# Mutating a minibinder against a bacterial enoyl-CoA hydratase

The site on this bacterial enoyl-CoA hydratase posed a problem of mixed chemistry. Aliphatic and aromatic side chains lay among charged and polar ones, on helices and loops, so a binder had to cover greasy surface without stranding the polar groups beside it.

Target sequence: MDKYDRLIQIYRDKLNKTIYTGEWVKITQDRIDNFAKVTGDKQWIHTDPEKAKILSPYKTTIAHGFLTLSMIPYLTKSNSKEYFQKNYPEMSLRINYGLNRVRFPSPVKVNSSIRAKMMPISVKRIDNGVEIIYKITVEIKDEEKPACVAEQIVRLY

Starting binder, a helical design of 68 residues: SAEAYREMAKLMEEIYALLDEIGSPRVREEVARFQLSLASQGLSDEEIIEKLKETIEILKFYVALGIQ

In silico complex, binder last:
């Protein structure tokens, strides 16, 4: 059994179980404004509190859906050395390969708090590596509908 | 501009009053989708004001006909 088959065996036992729930993170207007600036998506529903109060059915600014998606490595701590060593024994490289399906069921109003839950839903051998697909659910504090549900594909070598 | 934002606020107050008078959850949901569309189309303030006025006329028509 090589190192890749050992990792696969670990993740077969974890399939369809939530393996991580993050801490709550408040989404400030400043964070939304910085994301708007960096991406060029400066629509008033994200960046203009006065216009959003007047025109939006939410009566406040909301985060971009892509902001909540883009925060997943931070929300899961998956961008840390500690996470890598704990979750990917004997591996040397993790590639953020892509996404399958992404949905944004509910908007994140400014000053709401969000967190991520991680659940592996697929693990398989690939050429000289392992592919894992995670279902990531970004929850909004005190709300039933999530901010984001995404299938994240990572490859380990 | 401040003048445009004040006019938008007045028009939205009228829309909400008409929605209350109609009392239909379905019509409220349709108007909510319309409100969201105002952000996604790159509209000027003047274009937004025009669309708000058009929506008001439609809602007044619903009230006159008793549409629920």
């Amino acid at each position: 059994m090589d190192k890749y088959d050992r990792l696969i065996q670990i993740y077969r036992d974890k399939l369809n179980k939530t393996i991580y729930t993050g801490e709550w993170v408040k989404i400030t207007q400043d964070r939304i404004d910085n994301f708007a600036k960096v991406t060029g998506d400066k629509q008033w529903i994200h960046t203009d509190p006065e216009k959003a109060k007047i025109l939006s059915p939410y009566k406040t600014t909301i985060a971009h859906g892509f902001l909540t998606l883009s925060m997943i490595p931070y929300l899961t701590k998956s961008n840390s050395k500690e996470y890598f060593q704990k979750n990917y024994p004997e591996m040397s490289l993790r590639i953020n390969y892509g996404l399958n399906r992404v949905r944004f069921p509910s908007p994140v109003k400014v000053n709401s708090s969000i967190r991520a839950k991680m659940m592996p839903i697929s693990v398989k051998r690939i050429d000289n590596g392992v592919e894992i697909i995670y279902k990531i659910t970004v929850e909004i504090k005190d709300e039933e509908k999530p901010a984001c549900v995404a299938e994240q594909i990572v490859r380990l070598y | 501009s401040a003048e445009a934002y004040r006019e938008m606020a007045k028009l939205m107050e009228e829309i909400y009053a008409l929605l209350d008078e109609i009392g239909s959850p379905r019509v409220r949901e349709e108007v909510a989708r319309f409100q969201l569309s105002l952000a996604s189309q790159g509209l000027s303030d003047e274009e937004i004001i025009e669309k708000l006025k058009e929506t008001i006329e439609i809602l007044k028509f619903y009230v006159a006909l008793g549409i629920q």

A script chose the mutations, applying each set to the best design so far, here called the working design. All structures and outcomes were computed, and none was measured in an experiment.

## 1. D45W

Predicted binding strength for D45W seemed far lower than for the starting design, which was retained. On binder helix 3, D45 had formed a salt bridge with target K51. Tryptophan put a bulky, neutral ring in place of that charge, and the complex could no longer be modelled reliably.

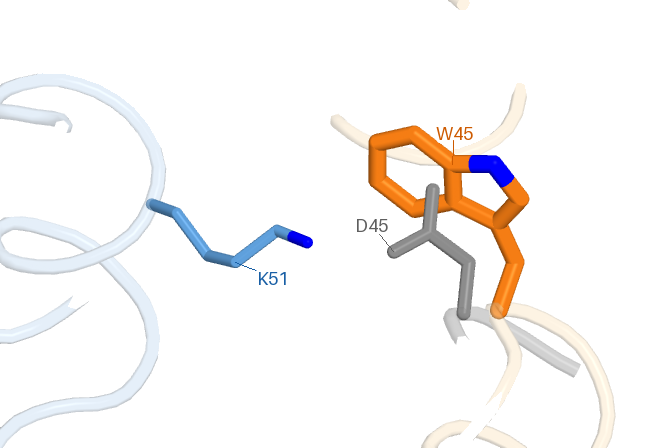
D45W is shown with target K51, with the old side chain gray, the new one orange and target residues blue. In every panel, a dashed line is a polar contact in that particular model; a bond that most other predictions lack is treated as absent in the text.

## 2. Y16N/L38V

The Y16N/L38V variant was predicted to bind much worse and was dropped. Binder Y16, on helix 1, had hydrogen-bonded to target K59, while L38, on helix 2, only grazed target W44. Asparagine may have been too short to reach the lysine, but no dependable placement emerged and the two effects were not separated.

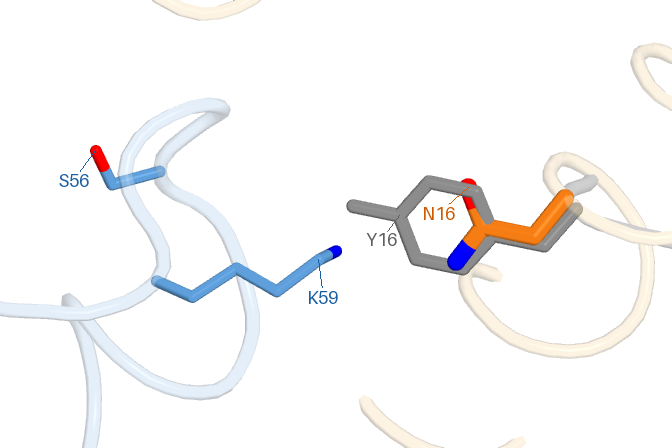
Y16N is shown with target S56 and K59.

## 3. A39N

In the model, A39N made the binder stickier, and it joined the working design. The helix 2 alanine had rested against target W44 and I45. Asparagine kept that packing, extended it to target Q43, and hydrogen-bonded to Q43 and the I45 backbone. Its small amide apparently suited the polar groups bordering this hydrophobic spot.

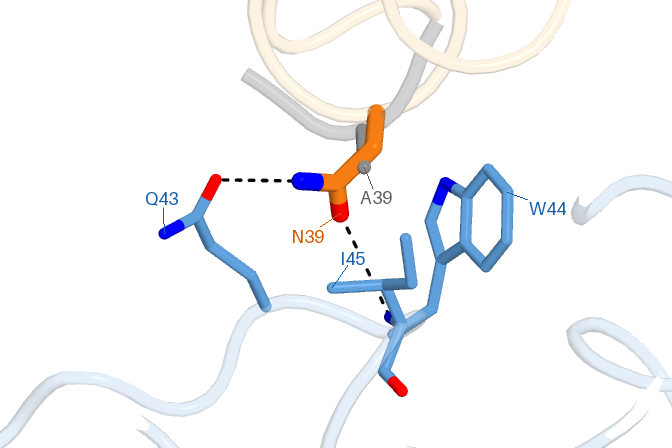
A39N is shown with target Q43, W44 and I45.

## 4. A32K/Q41M

With A32K/Q41M, binding was expected to increase, and both helix 2 mutations were carried forward. A32 had only brushed target P57, whereas lysine lay against P57 and Y58, plausibly using its long hydrocarbon stem to cover their rings. Binder position 41 had no lasting target contact before or after. The contacts pointed to K32, although it was never tested alone.

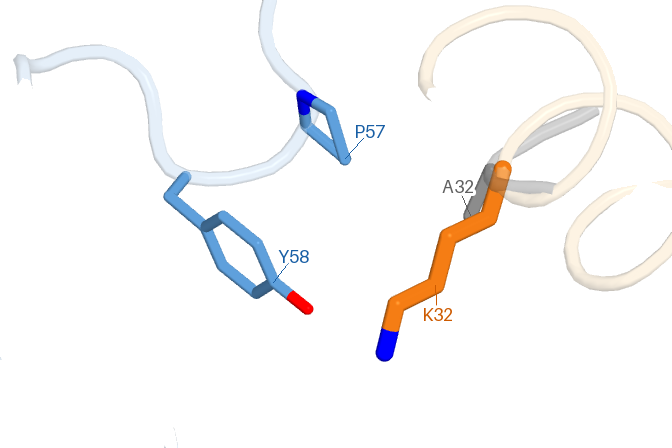
A32K is shown with target P57 and Y58.

## 5. K32L/Q35N

It seemed from the prediction that K32L/Q35N bound far less strongly, so it was set aside. On helix 2, K32 had covered target P57 and Y58, and Q35 had touched P57 while hydrogen-bonding to the target's L55 backbone. Both replacements were shorter and may have lacked the reach, though the binder's position was too uncertain to tell.

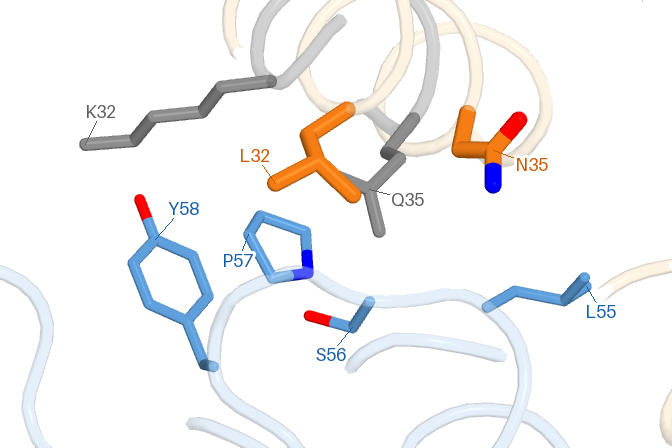
Q35N and K32L are shown with target L55, S56, P57 and Y58.

## 6. Y5F/Y16P

Computed binding strength for Y5F/Y16P fell far below that of the working design, with no credible complex, and neither mutation was kept. On helix 1, Y5 had hydrogen-bonded to target D48 and packed against D48, E50, K51 and I54, while Y16 had bonded to target K59. Both hydroxyls were removed, and proline could also have distorted the helix.

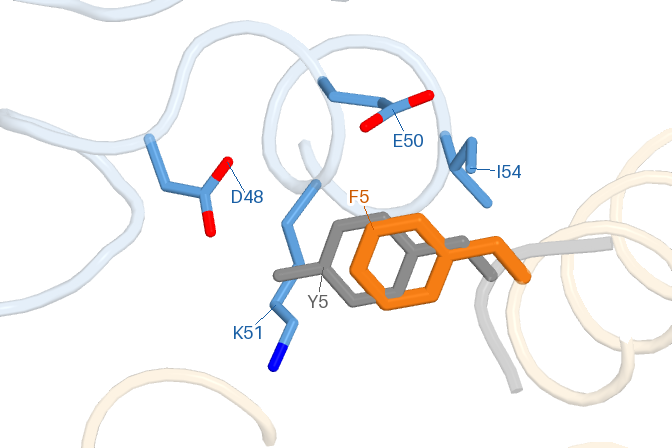
Y5F is shown with target D48, E50, K51 and I54.

## 7. M12L

The M12L variant came out much worse in predicted binding and was discarded. Methionine on helix 1 had touched target I54, and leucine touched both I54 and L55. Elsewhere, however, binder Y5 lost its packing on target D48, and Y16 its hydrogen bond to target K59. The branched side chain may have nudged the helix out of place.

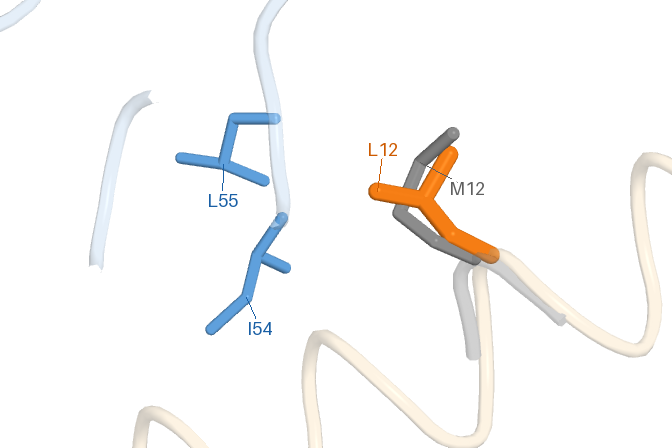
M12L is shown with target I54 and L55.

## 8. M8W/Q35W

M8W/Q35W left the modelled binder far less sticky and was not adopted. M8 on helix 1 had packed against target L55, and Q35 on helix 2 had bonded to that residue's backbone. Two large indoles may have crowded this shared spot, but there was no trustworthy arrangement to inspect.

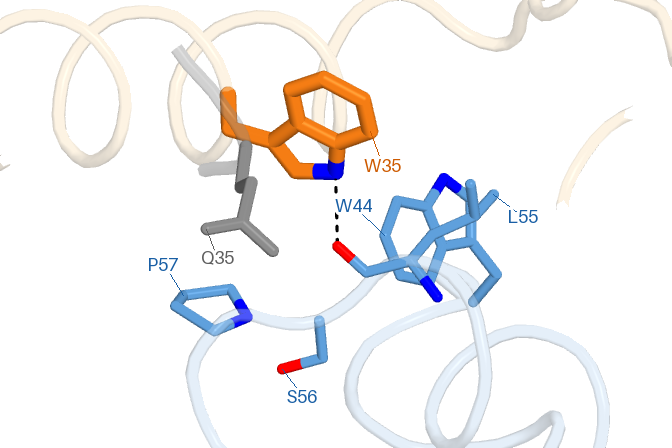
Q35W is shown with target W44, L55, S56 and P57.

## 9. M12L/Y16F

Once M12L/Y16F was introduced, expected binding decreased sharply, and the working design stood. On helix 1, methionine's packing on target I54 gave way to glancing leucine contacts with I54 and L55. F16, lacking the hydroxyl to bond with target K59, merely skimmed it. M12L had already fared badly alone, so the cost of Y16F remained unclear.

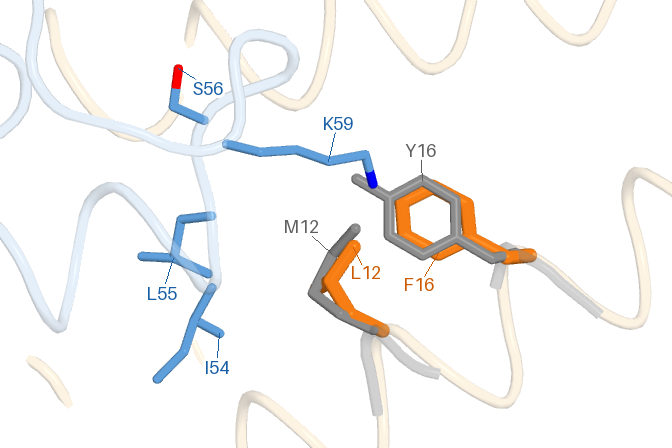
M12L and Y16F are shown with target I54, L55, S56 and K59.

## 10. E21Q/N39A

The E21Q/N39A variant appeared to bind less strongly in the model and was dropped. Position 21 on helix 1 made no persistent target contact in either form. Alanine at binder position 39 still packed on target W44 and I45, but gave up Q43 and the bond to the I45 backbone. This agreed with the earlier gain from A39N alone.

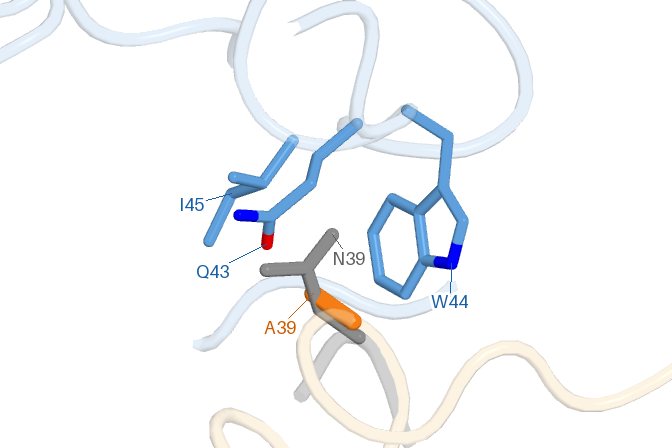
N39A is shown with target Q43, W44 and I45.

## 11. M8G/S40T

Predicted binding strength for M8G/S40T was far lower, and the variant was abandoned. Glycine removed the side chain that had covered target L55 and could have loosened helix 1. S40, on helix 2, had not engaged the target consistently. M8G was the likelier cause, but the pair gave no reliable complex and was not split.

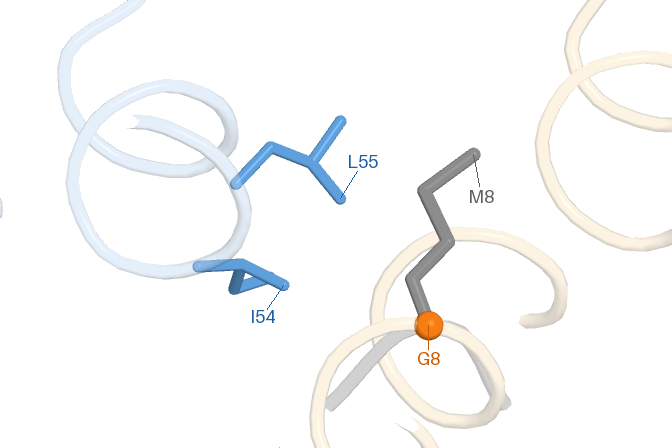
M8G, laid onto the earlier design's pose, is shown with target I54 and L55.

## 12. Y5I/A9I

Y5I/A9I was computed to bind worse, so neither helix 1 mutation was retained. I5 still packed against target E50 and I54 but lost K51 and D48, including the hydrogen bond. I9 touched only target I54, as alanine had. The extra bulk found no new partner, and the loss of tyrosine's reach and hydroxyl probably mattered.

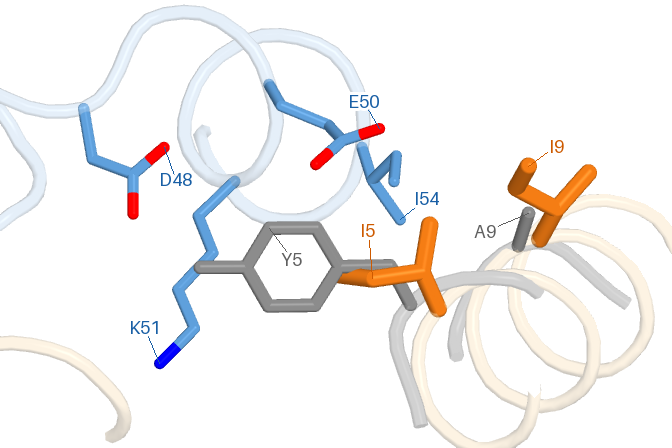
Y5I and A9I are shown with target D48, E50, K51 and I54.

## 13. I48R/L52E

I48R/L52E made the binder far less sticky in the prediction and was not pursued. On helix 3, I48 had packed against target L55, and L52 had lightly touched it. The charged replacements gave no well-defined complex. They were presumably poor neighbours for leucine and may also have disturbed the binder's own core.

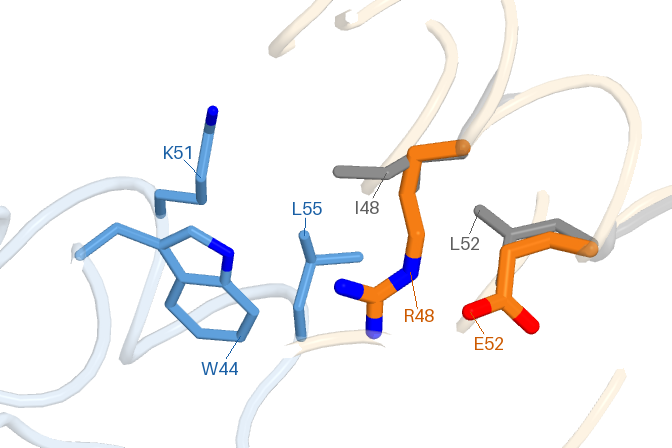
I48R and L52E, laid onto the earlier design's pose, are shown with target W44, K51 and L55.

## 14. N39Q

With N39Q, binding was expected to drop steeply, so asparagine stayed on helix 2. Glutamine still packed on target W44 and I45 but lost Q43 and the bond to the I45 backbone. Binder K32 also lost contact with target Y58. One extra methylene apparently misplaced the amide and may have shifted the helix.

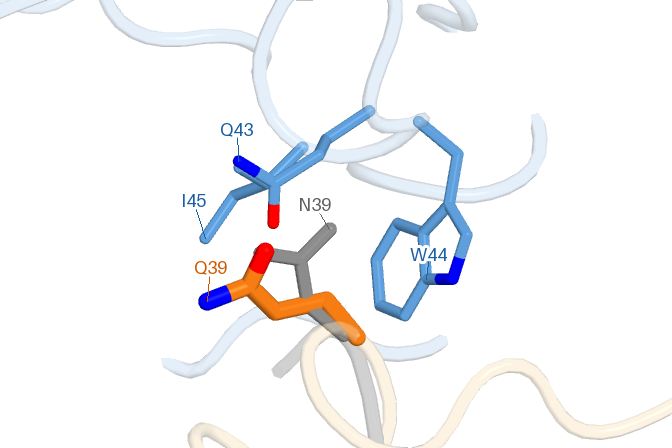
N39Q is shown with target Q43, W44 and I45.

## 15. F61K/A64K

The F61K/A64K variant seemed to bind more strongly in the model and became the working design. Neither helix 3 position had stable target contact before or after, so the contacts did not explain the gain. An indirect effect on the binder's fold or charge was possible.

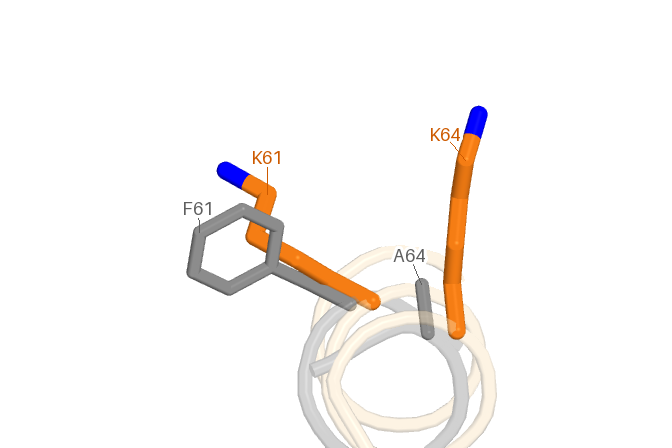
F61K and A64K are shown, with no target residue close enough to draw.

## 16. L38A/D45M

Computed binding strength for L38A/D45M was far below that of the working design, which was kept. L38 on helix 2 had only grazed target W44 and L55, while D45 on helix 3 had paired with target K51. As with D45W, the salt bridge's acid was removed and no convincing complex formed, although L38A may have contributed.

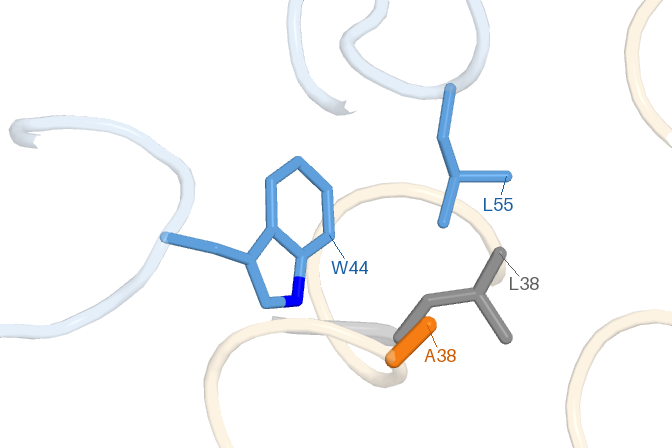
L38A is shown with target W44 and L55.

## 17. M12I

M12I was predicted to bind much worse and was discarded. In this working design, the helix 1 methionine packed on target I54 and L55. Isoleucine kept only L55, and binder Y5 lost its packing on target D48. Together with M12L, this suggested that the position suited a flexible, unbranched chain.

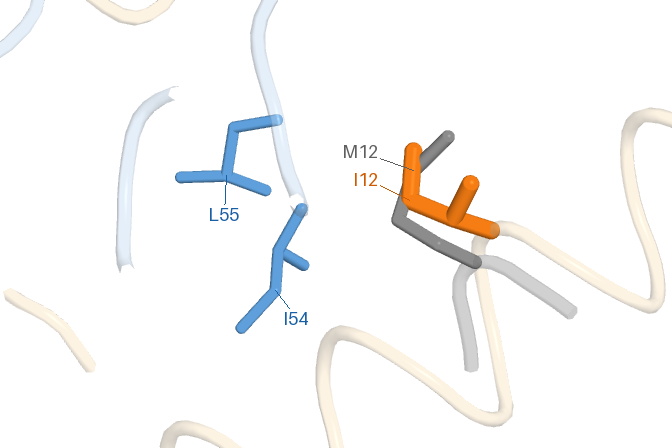
M12I is shown with target I54 and L55.

## The final design and what the target favors

The best design carried A32K/A39N/Q41M/F61K/A64K. It was predicted to bind far better than the start, with a confidently modelled interface.

Final sequence: SAEAYREMAKLMEEIYALLDEIGSPRVREEVKRFQLSLNSMGLSDEEIIEKLKETIEILKKYVKLGIQ

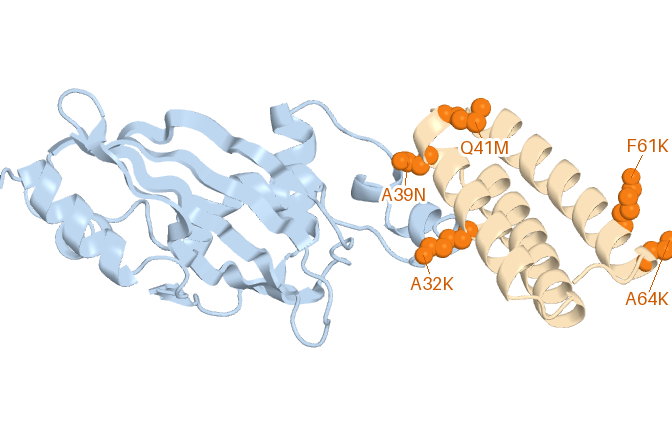
The final complex is shown with the target pale blue, the binder pale orange and side chains differing from the start as orange spheres.

The predictions favored hydrophobic cover for target I54 and L55 from binder M8, A9, M12 and I48, with the clearest evidence for methionine at 12. Against target P57 and Y58, they favored a long side chain such as binder K32 alongside L36, which was never varied.

Around this packing, they favored precisely placed polar groups: binder N39 for target Q43 and the I45 backbone, an acid at 45 for K51, glutamine at 35 for the L55 backbone, and tyrosines at 5 and 16 for D48 and K59. Only positions 39 and 45 among these were changed alone, so the others were less certain.

The predictions argued against branching at binder position 12, lengthening or trimming N39, and removing the charge at 45. On evidence from paired mutations, they also disfavored charges or large rings beside target L55, and glycine or proline on the binding face of helix 1.